Client: The site I want to bind mixes exposed strands and hydrophobic side chains with charged and polar groups on nearby helices and loops. How does a nanobody cover the greasy parts while satisfying the polar ones? The target is a GIY-YIG catalytic domain protein from the Parcubacteria group.

Target sequence: MYYVYLLKSLIDGKYYVGHTDNLKQRLERHNKGFVVATRDRRPLVLLGEEYFNFRSEARFREYTLKNNTNERIKFYRKIDKNFIK

Starting nanobody: QVQLVETGGGLVQAGGSLRLSCAASGNIDGILLTGWFRQAPGKQRELVAAILGGGSEFYADSVKGRFTISRDNTKGSVYLQMNSLKPEDTAVYYCAAYKRLRRHLYRWYWGRGTQVTVSS

Modelled complex:
Amino acid sequence: MYYVYLLKSLIDGKYYVGHTDNLKQRLERHNKGFVVATRDRRPLVLLGEEYFNFRSEARFREYTLKNNTNERIKFYRKIDKNFIK
Amino acid sequence: QVQLVETGGGLVQAGGSLRLSCAASGNIDGILLTGWFRQAPGKQRELVAAILGGGSEFYADSVKGRFTISRDNTKGSVYLQMNSLKPEDTAVYYCAAYKRLRRHLYRWYWGRGTQVTVSS
């Protein structure tokens, strides 16, 4: 099982999108400072995820969300009901 | 669900100390983060300190070295030891917990808050 996940930083209020096969472990890595992109934005909370049977699907979804603003905004609204553009 | 009750607020002189307590009751399974937030008049609610399920602790820059968060896992209680208090620490302090209810469903739970007032 593979996941595309959404984090929110508690210090800047902004999002981070990633993929993993282990949500608990990946969140721990983020908050332990092992992920450069989020190291200075800790702590982060997991808001939600989408799941996939294959890693290639999760990687493609993550790529799409990082490169397509309309799809990214739909994803934010789907997961965070309090999202305001 | 989860109920959070703060105690220990009050009026204290600058340089003094207070210890806030947060009692958690109800279904506390699946809590990912417990922490303290504060809101001063005219300001947005801000993170003060948090403790994650893995034990990592985080502090706002304004309180580092003065405040200490701790957790009693057997009682489900969370504490904030506040030392060297300053007038700018005056705020309502809220206990908060972030919980996974199930896959794709996450929720914040908040206490009603406790007033901390630091006089100069």

Consultant: At the start, CDR3 lies against the target's strands at Val45 to Glu49 and Tyr51, while CDR2 meets its Asn31, Arg42 and Pro43. Numbering is sequential along each chain, with no antibody scheme. All structures and outcomes here come from computational prediction, with no experiment behind them. Each candidate mutates the reference, meaning the best nanobody so far, and is compared with it.

Client: What does Tyr98 to Ile do in CDR3?

Consultant: It is predicted to impair binding severely. The tyrosine rests on target Val45 and Leu46 and hydrogen-bonds to the Leu46 backbone. Isoleucine has neither a ring nor a polar group, and the candidate has no reliable docked position.

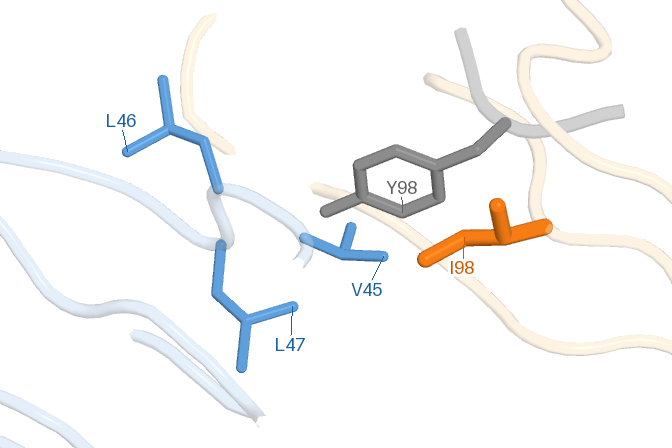
Tyr98 to Ile beside target Val45, Leu46 and Leu47, with the old side chain gray, the new one orange and the target's residues blue. Only one of the repeated predictions is pictured each time, with dashes for its possible hydrogen bonds; the text follows the consensus of the predictions, so the two can differ.

Client: And Arg103 to Thr together with Tyr106 to Asp?

Consultant: Predicted affinity is far lower, and the binding mode becomes uncertain. In the reference, Arg103 lies against target Tyr51, while Tyr106 covers target Leu46 to Gly48 and hydrogen-bonds to Glu49. Aspartate could repel that glutamate, but either mutation might be responsible.

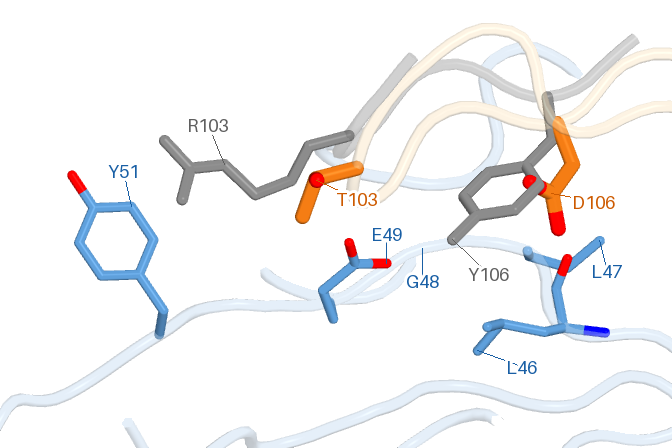
Arg103 to Thr and Tyr106 to Asp, overlaid on the earlier pose near target Leu46 to Glu49 and Tyr51.

Client: What about Gly53 to Gln in CDR2?

Consultant: That is expected to help, and this candidate becomes the reference. Neither residue touches the target consistently, so the contacts leave the gain unexplained.

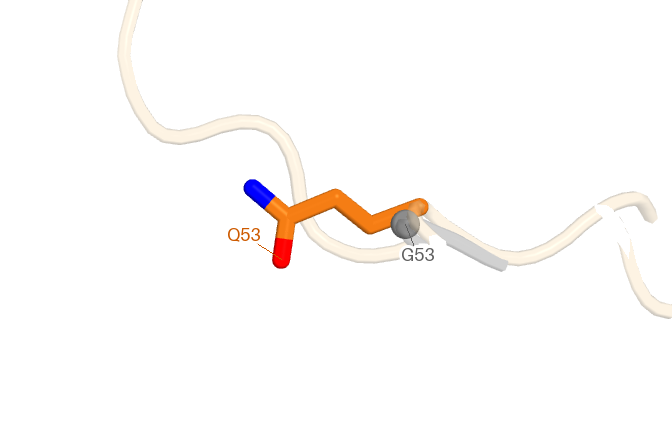
Gly53 to Gln, with no target residue close enough to draw.

Client: Suppose we change Tyr106 to Phe.

Consultant: Predicted affinity decreases. In this reference the tyrosine's steady contacts are with target Leu46 and Leu47. Phenylalanine keeps both, and nanobody Arg100 even gains a salt bridge to target Glu49. The missing hydroxyl may matter beside that acid, although no lost contact accounts for the decline.

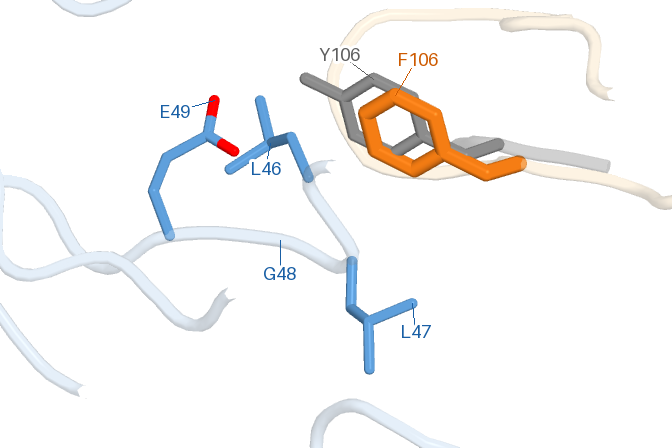
Tyr106 to Phe near target Leu46 to Glu49.

Client: How does His104 to Gly fare?

Consultant: It is predicted to improve binding, so Gly104 joins Gln53 in the reference. Histidine touches target Glu49 and Tyr51 and hydrogen-bonds to the latter. Glycine instead offers Glu49 a backbone hydrogen bond, and nanobody Tyr106 now reaches target Gly48. Removing the side chain may let the loop settle closer to the strand.

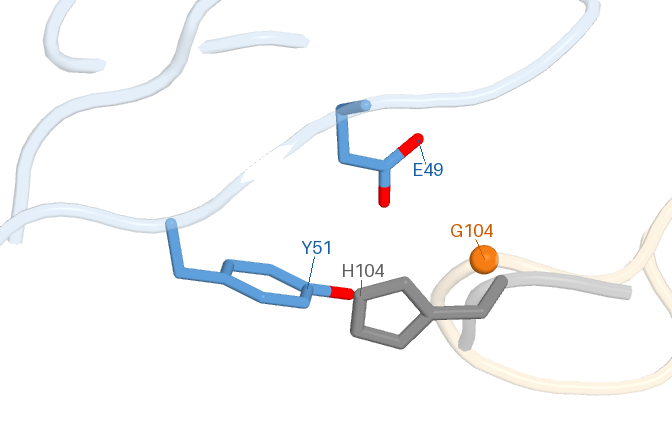
His104 to Gly beside target Glu49 and Tyr51.

Client: What happens with Phe58 to Val plus Tyr98 to Met?

Consultant: The pair is expected to hurt badly, and no dependable complex emerges. It removes one ring from target Asn31, Arg42 and Pro43, and another from Val45 and Leu46, along with the bond to the Leu46 backbone. I cannot divide the blame between them.

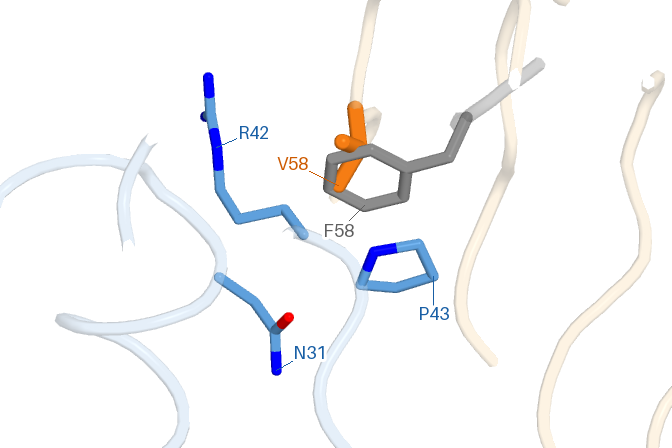
Phe58 to Val near target Asn31, Arg42 and Pro43.

Client: And Phe58 to Asp alone?

Consultant: Predicted affinity falls sharply, again without a trustworthy pose. Target Arg42 might seem to invite an acid, but a short carboxylate probably cannot replace the broad face that phenylalanine presents to Asn31, Arg42 and Pro43.

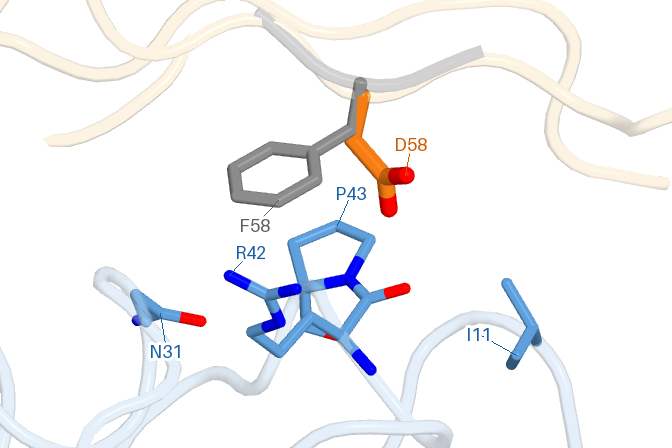
Phe58 to Asp, overlaid on the earlier pose near target Ile11, Asn31, Arg42 and Pro43.

Client: What about Leu105 to Val in CDR3?

Consultant: Predicted affinity is essentially unchanged. Neither side chain makes lasting contact with the target, and the reference keeps leucine.

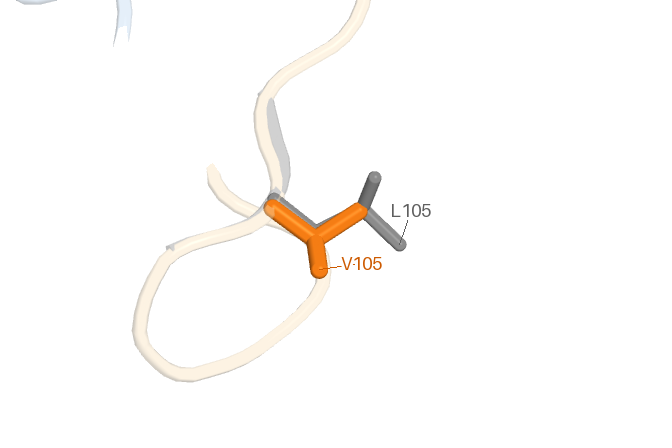
Leu105 to Val, with no target residue within drawing range.

Client: How about Leu52 to Tyr with Tyr98 to Ile?

Consultant: This candidate is predicted to impair binding greatly and has no credible placement. Leu52 normally touches target Asn31. Since Ile98 alone gives a similarly large predicted loss, we learn little about tyrosine at 52.

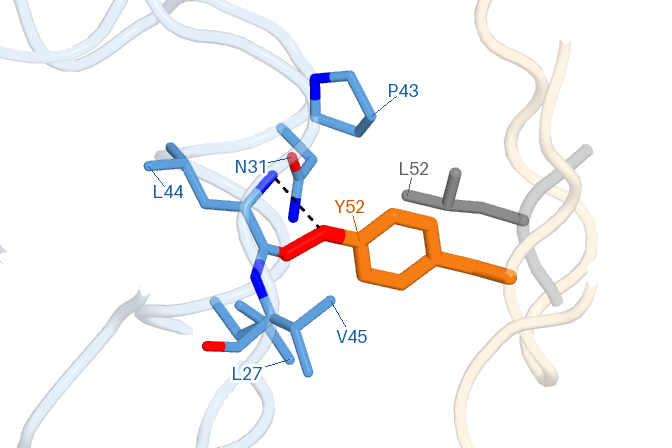
Leu52 to Tyr among target Leu27, Asn31 and Pro43 to Val45.

Client: What does Tyr106 to Gly do?

Consultant: It is expected to hurt a great deal, leaving the docking unresolved. Glycine gives up both the ring covering target Leu46 to Gly48 and the hydroxyl available to Glu49. Unlike position 104, this one seems to depend on its side chain.

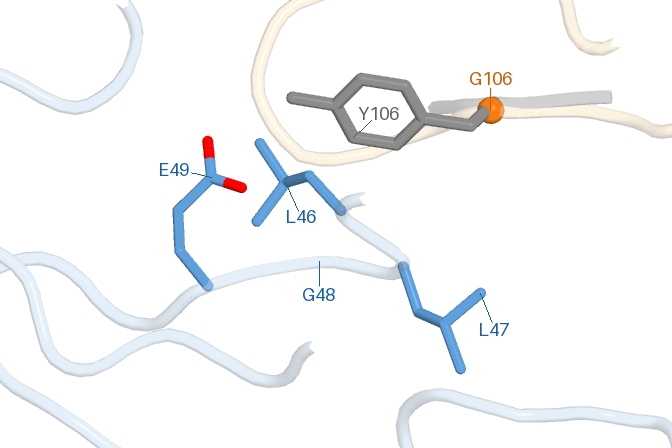
Tyr106 to Gly beside target Leu46 to Glu49.

Client: And Leu52 to Val combined with Gly54 to His?

Consultant: Predicted affinity increases, and both mutations enter the reference. Valine preserves the contact with target Asn31. Where glycine makes no steady contact, histidine lies against the target helix at Glu28, Asn31 and Lys32. Nanobody Leu33 also gains contact with target Leu10 and Pro43. The added helix coverage is a plausible cause, though neither mutation is isolated.

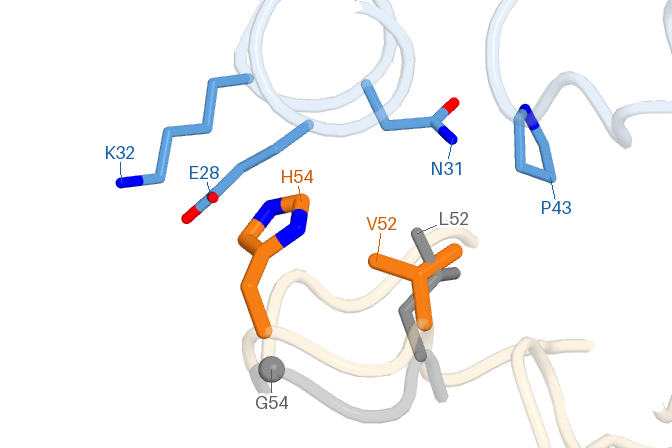
Leu52 to Val and Gly54 to His near target Glu28, Asn31, Lys32 and Pro43.

Client: What comes of Ser56 to Ile with Phe58 to His?

Consultant: Predicted affinity is lower. Isoleucine leans on target Lys32, which serine only grazes. His58 keeps target Arg42 and Pro43 and trades packing on Asn31 for a hydrogen bond to its backbone. Nanobody Gln53 reaches target Leu27, and His54 hydrogen-bonds to Glu28. However, His54 leaves Asn31 and Lys32, and nanobody Leu33 leaves target Leu10. The new contacts apparently do not repay the lost packing.

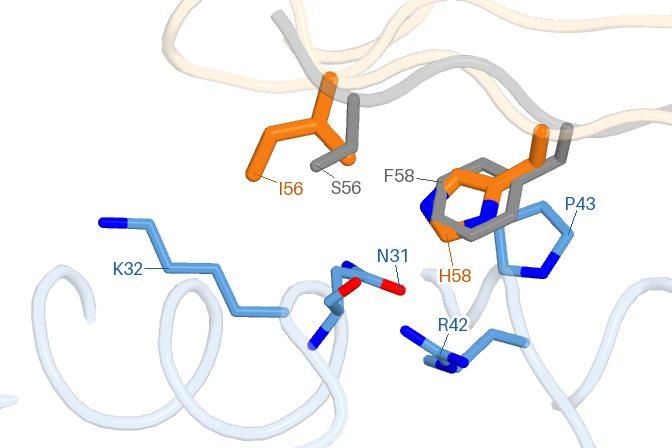
Ser56 to Ile and Phe58 to His near target Asn31, Lys32, Arg42 and Pro43.

Client: What if Phe58 to His is paired with Tyr106 to Phe?

Consultant: Then predicted affinity is much lower. Position 58 loses target Asn31. Phe106 keeps target Leu47 but abandons Leu46, Gly48 and Glu49, instead touching Asp80 and bonding to Asn82 through its own backbone. Nanobody Tyr98 stops packing on target Leu46, and Gly104 loses its bond to Glu49. Together, the mutations seem to loosen the hold of CDR3 on the strand.

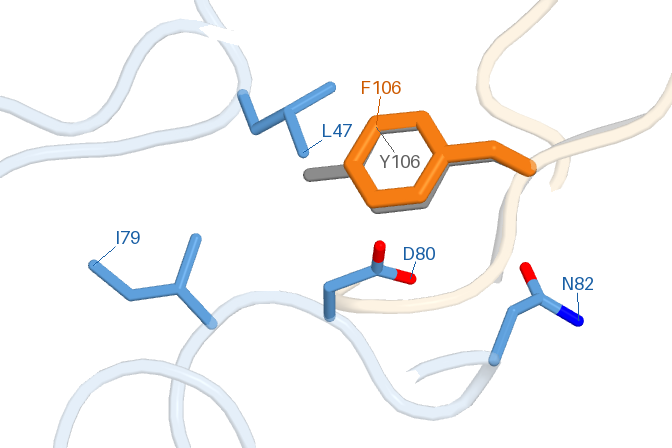
Tyr106 to Phe, with the old binder overlaid on the new pose, near target Leu47, Ile79, Asp80 and Asn82.

Client: How does Leu33 to Ile fare in CDR1?

Consultant: It is predicted to impair binding. Leucine spans target Leu10 and Pro43, whereas isoleucine reaches only Pro43, and nanobody Phe58 also loses target Asn31. The two side chains are isomers, so the position of the branch probably matters.

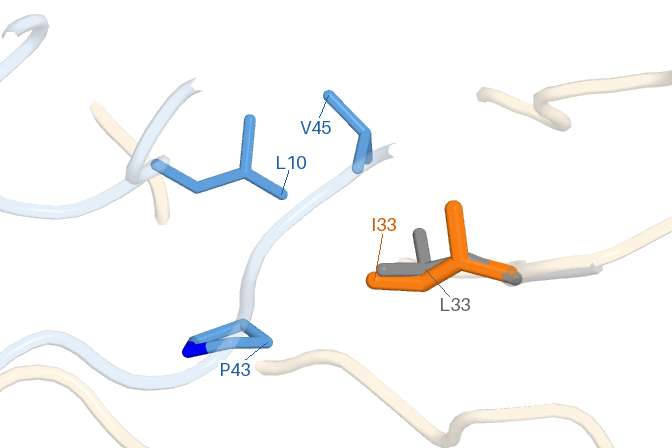
Leu33 to Ile near target Leu10, Pro43 and Val45.

Client: And Tyr106 to Trp?

Consultant: Predicted affinity decreases steeply. Tryptophan touches target Leu46 and Glu49 but loses Leu47, Gly48 and the hydrogen bond to Glu49. Nanobody Leu47 and Trp108 gain contact with target Leu10 and Val45 respectively, yet Val52 loses Asn31 and His54 loses Glu28 and Asn31. The larger ring may disturb the fit as far away as CDR2.

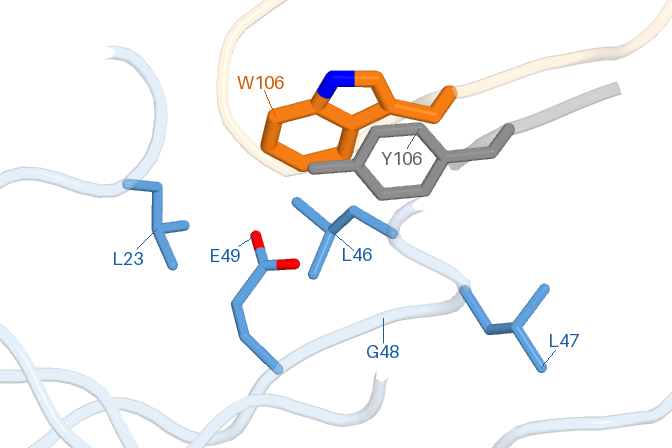
Tyr106 to Trp near target Leu23 and Leu46 to Glu49.

Client: What about Arg100 to Ser?

Consultant: It is expected to make little difference, and the reference stays. Arginine only brushes target Glu49 and serine has no stable contact, so this charge appears dispensable.

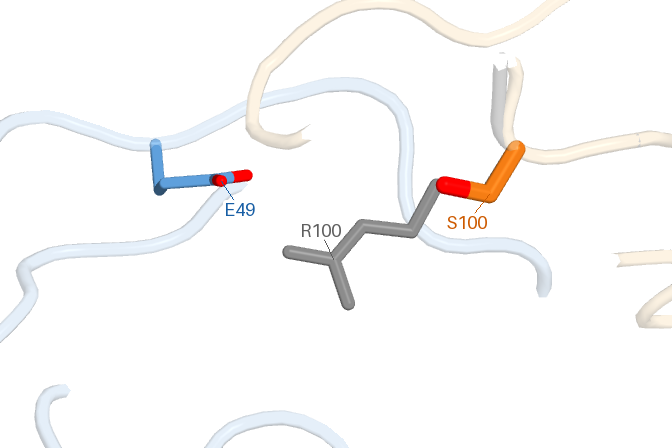
Arg100 to Ser near target Glu49.

Client: What is the effect of Phe58 to Glu?

Consultant: It is expected to hurt. Glutamate retains target Arg42 and Pro43 and forms a salt bridge with Arg42, but loses Asn31. Its extra length may explain why it does less harm than aspartate does in an earlier reference. Even so, an ion pair seems a poor trade for the ring.

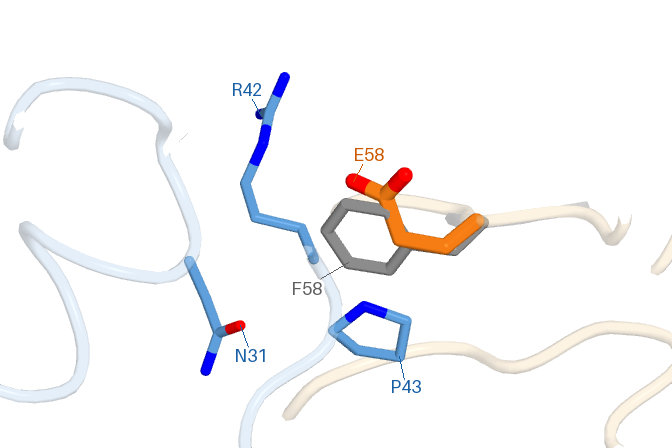
Phe58 to Glu beside target Asn31, Arg42 and Pro43.

Client: And His54 to Asn?

Consultant: Predicted affinity is lower. Asparagine still touches target Glu28 and Lys32 but misses Asn31, which suggests that the larger histidine ring fits the helix surface better.

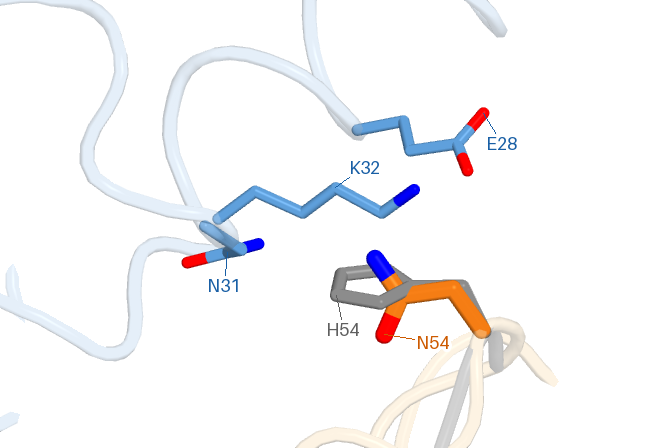
His54 to Asn beside target Glu28, Asn31 and Lys32.

Client: What does Tyr98 to Phe do?

Consultant: It is predicted to impair binding strongly. Phenylalanine keeps target Val45 but loses both the packing on Leu46 and the bond to its backbone. The nanobody shifts: its Leu32 and Leu33 meet target Val45 and its Gln53 meets Leu27, while His54 loses target Asn31 and Lys32 and Phe58 loses Asn31. Only a hydroxyl is removed, so that hydrogen bond probably sets the alignment of the interface.

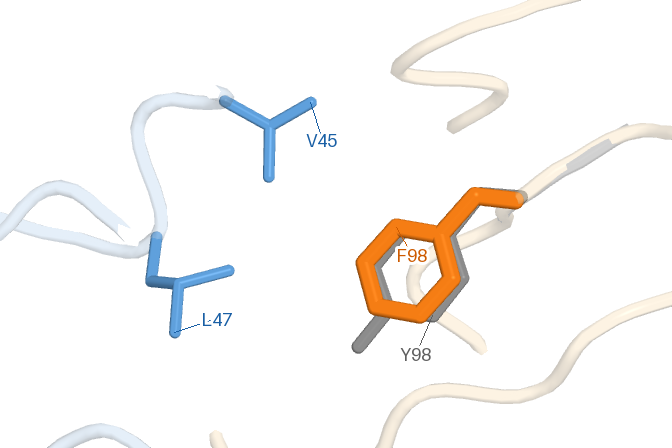
Tyr98 to Phe, with the old binder overlaid on the new pose, near target Val45 and Leu47.

Client: Which design comes out best overall?

Consultant: The one carrying Leu52 to Val, Gly53 to Gln, Gly54 to His and His104 to Gly. Its predicted affinity is far higher than that of the start, and its interface is modelled with confidence.

Final nanobody: QVQLVETGGGLVQAGGSLRLSCAASGNIDGILLTGWFRQAPGKQRELVAAIVQHGSEFYADSVKGRFTISRDNTKGSVYLQMNSLKPEDTAVYYCAAYKRLRRGLYRWYWGRGTQVTVSS

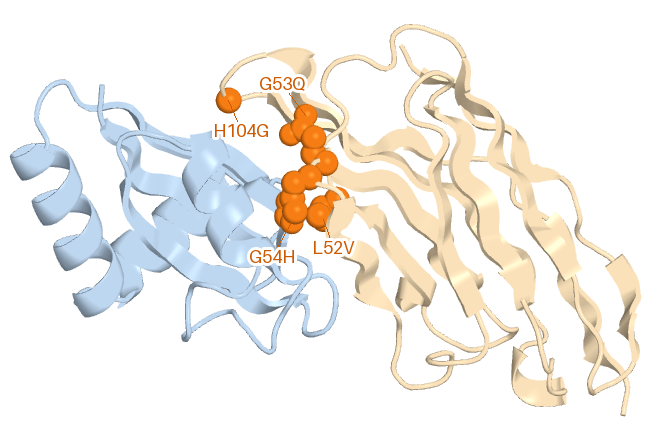
The whole final complex, with the target pale blue, the binder pale orange and the side chains that differ from the start as orange spheres.

Client: So what does this target want from a binder?

Consultant: The predictions favor two CDR3 tyrosines that pair hydrophobic cover with a hydrogen bond: Tyr98 to the backbone of target Leu46, and Tyr106 to target Glu49. Glycine at 104 lets the nanobody backbone bond to that same glutamate. In CDR2, they favor Phe58 across target Asn31, Arg42 and Pro43, and His54 against the helix, alongside Val52 and the unexplained Gln53. In CDR1, Leu33 bridges target Leu10 and Pro43.

They argue against replacing either tyrosine, even with another aromatic, and against an acid at 58, asparagine at 54 or isoleucine at 33. Positions 100 and 105 look more tolerant. Above all, the predictions favor rings that fit this surface closely, with hydroxyls where the target's strand offers a partner.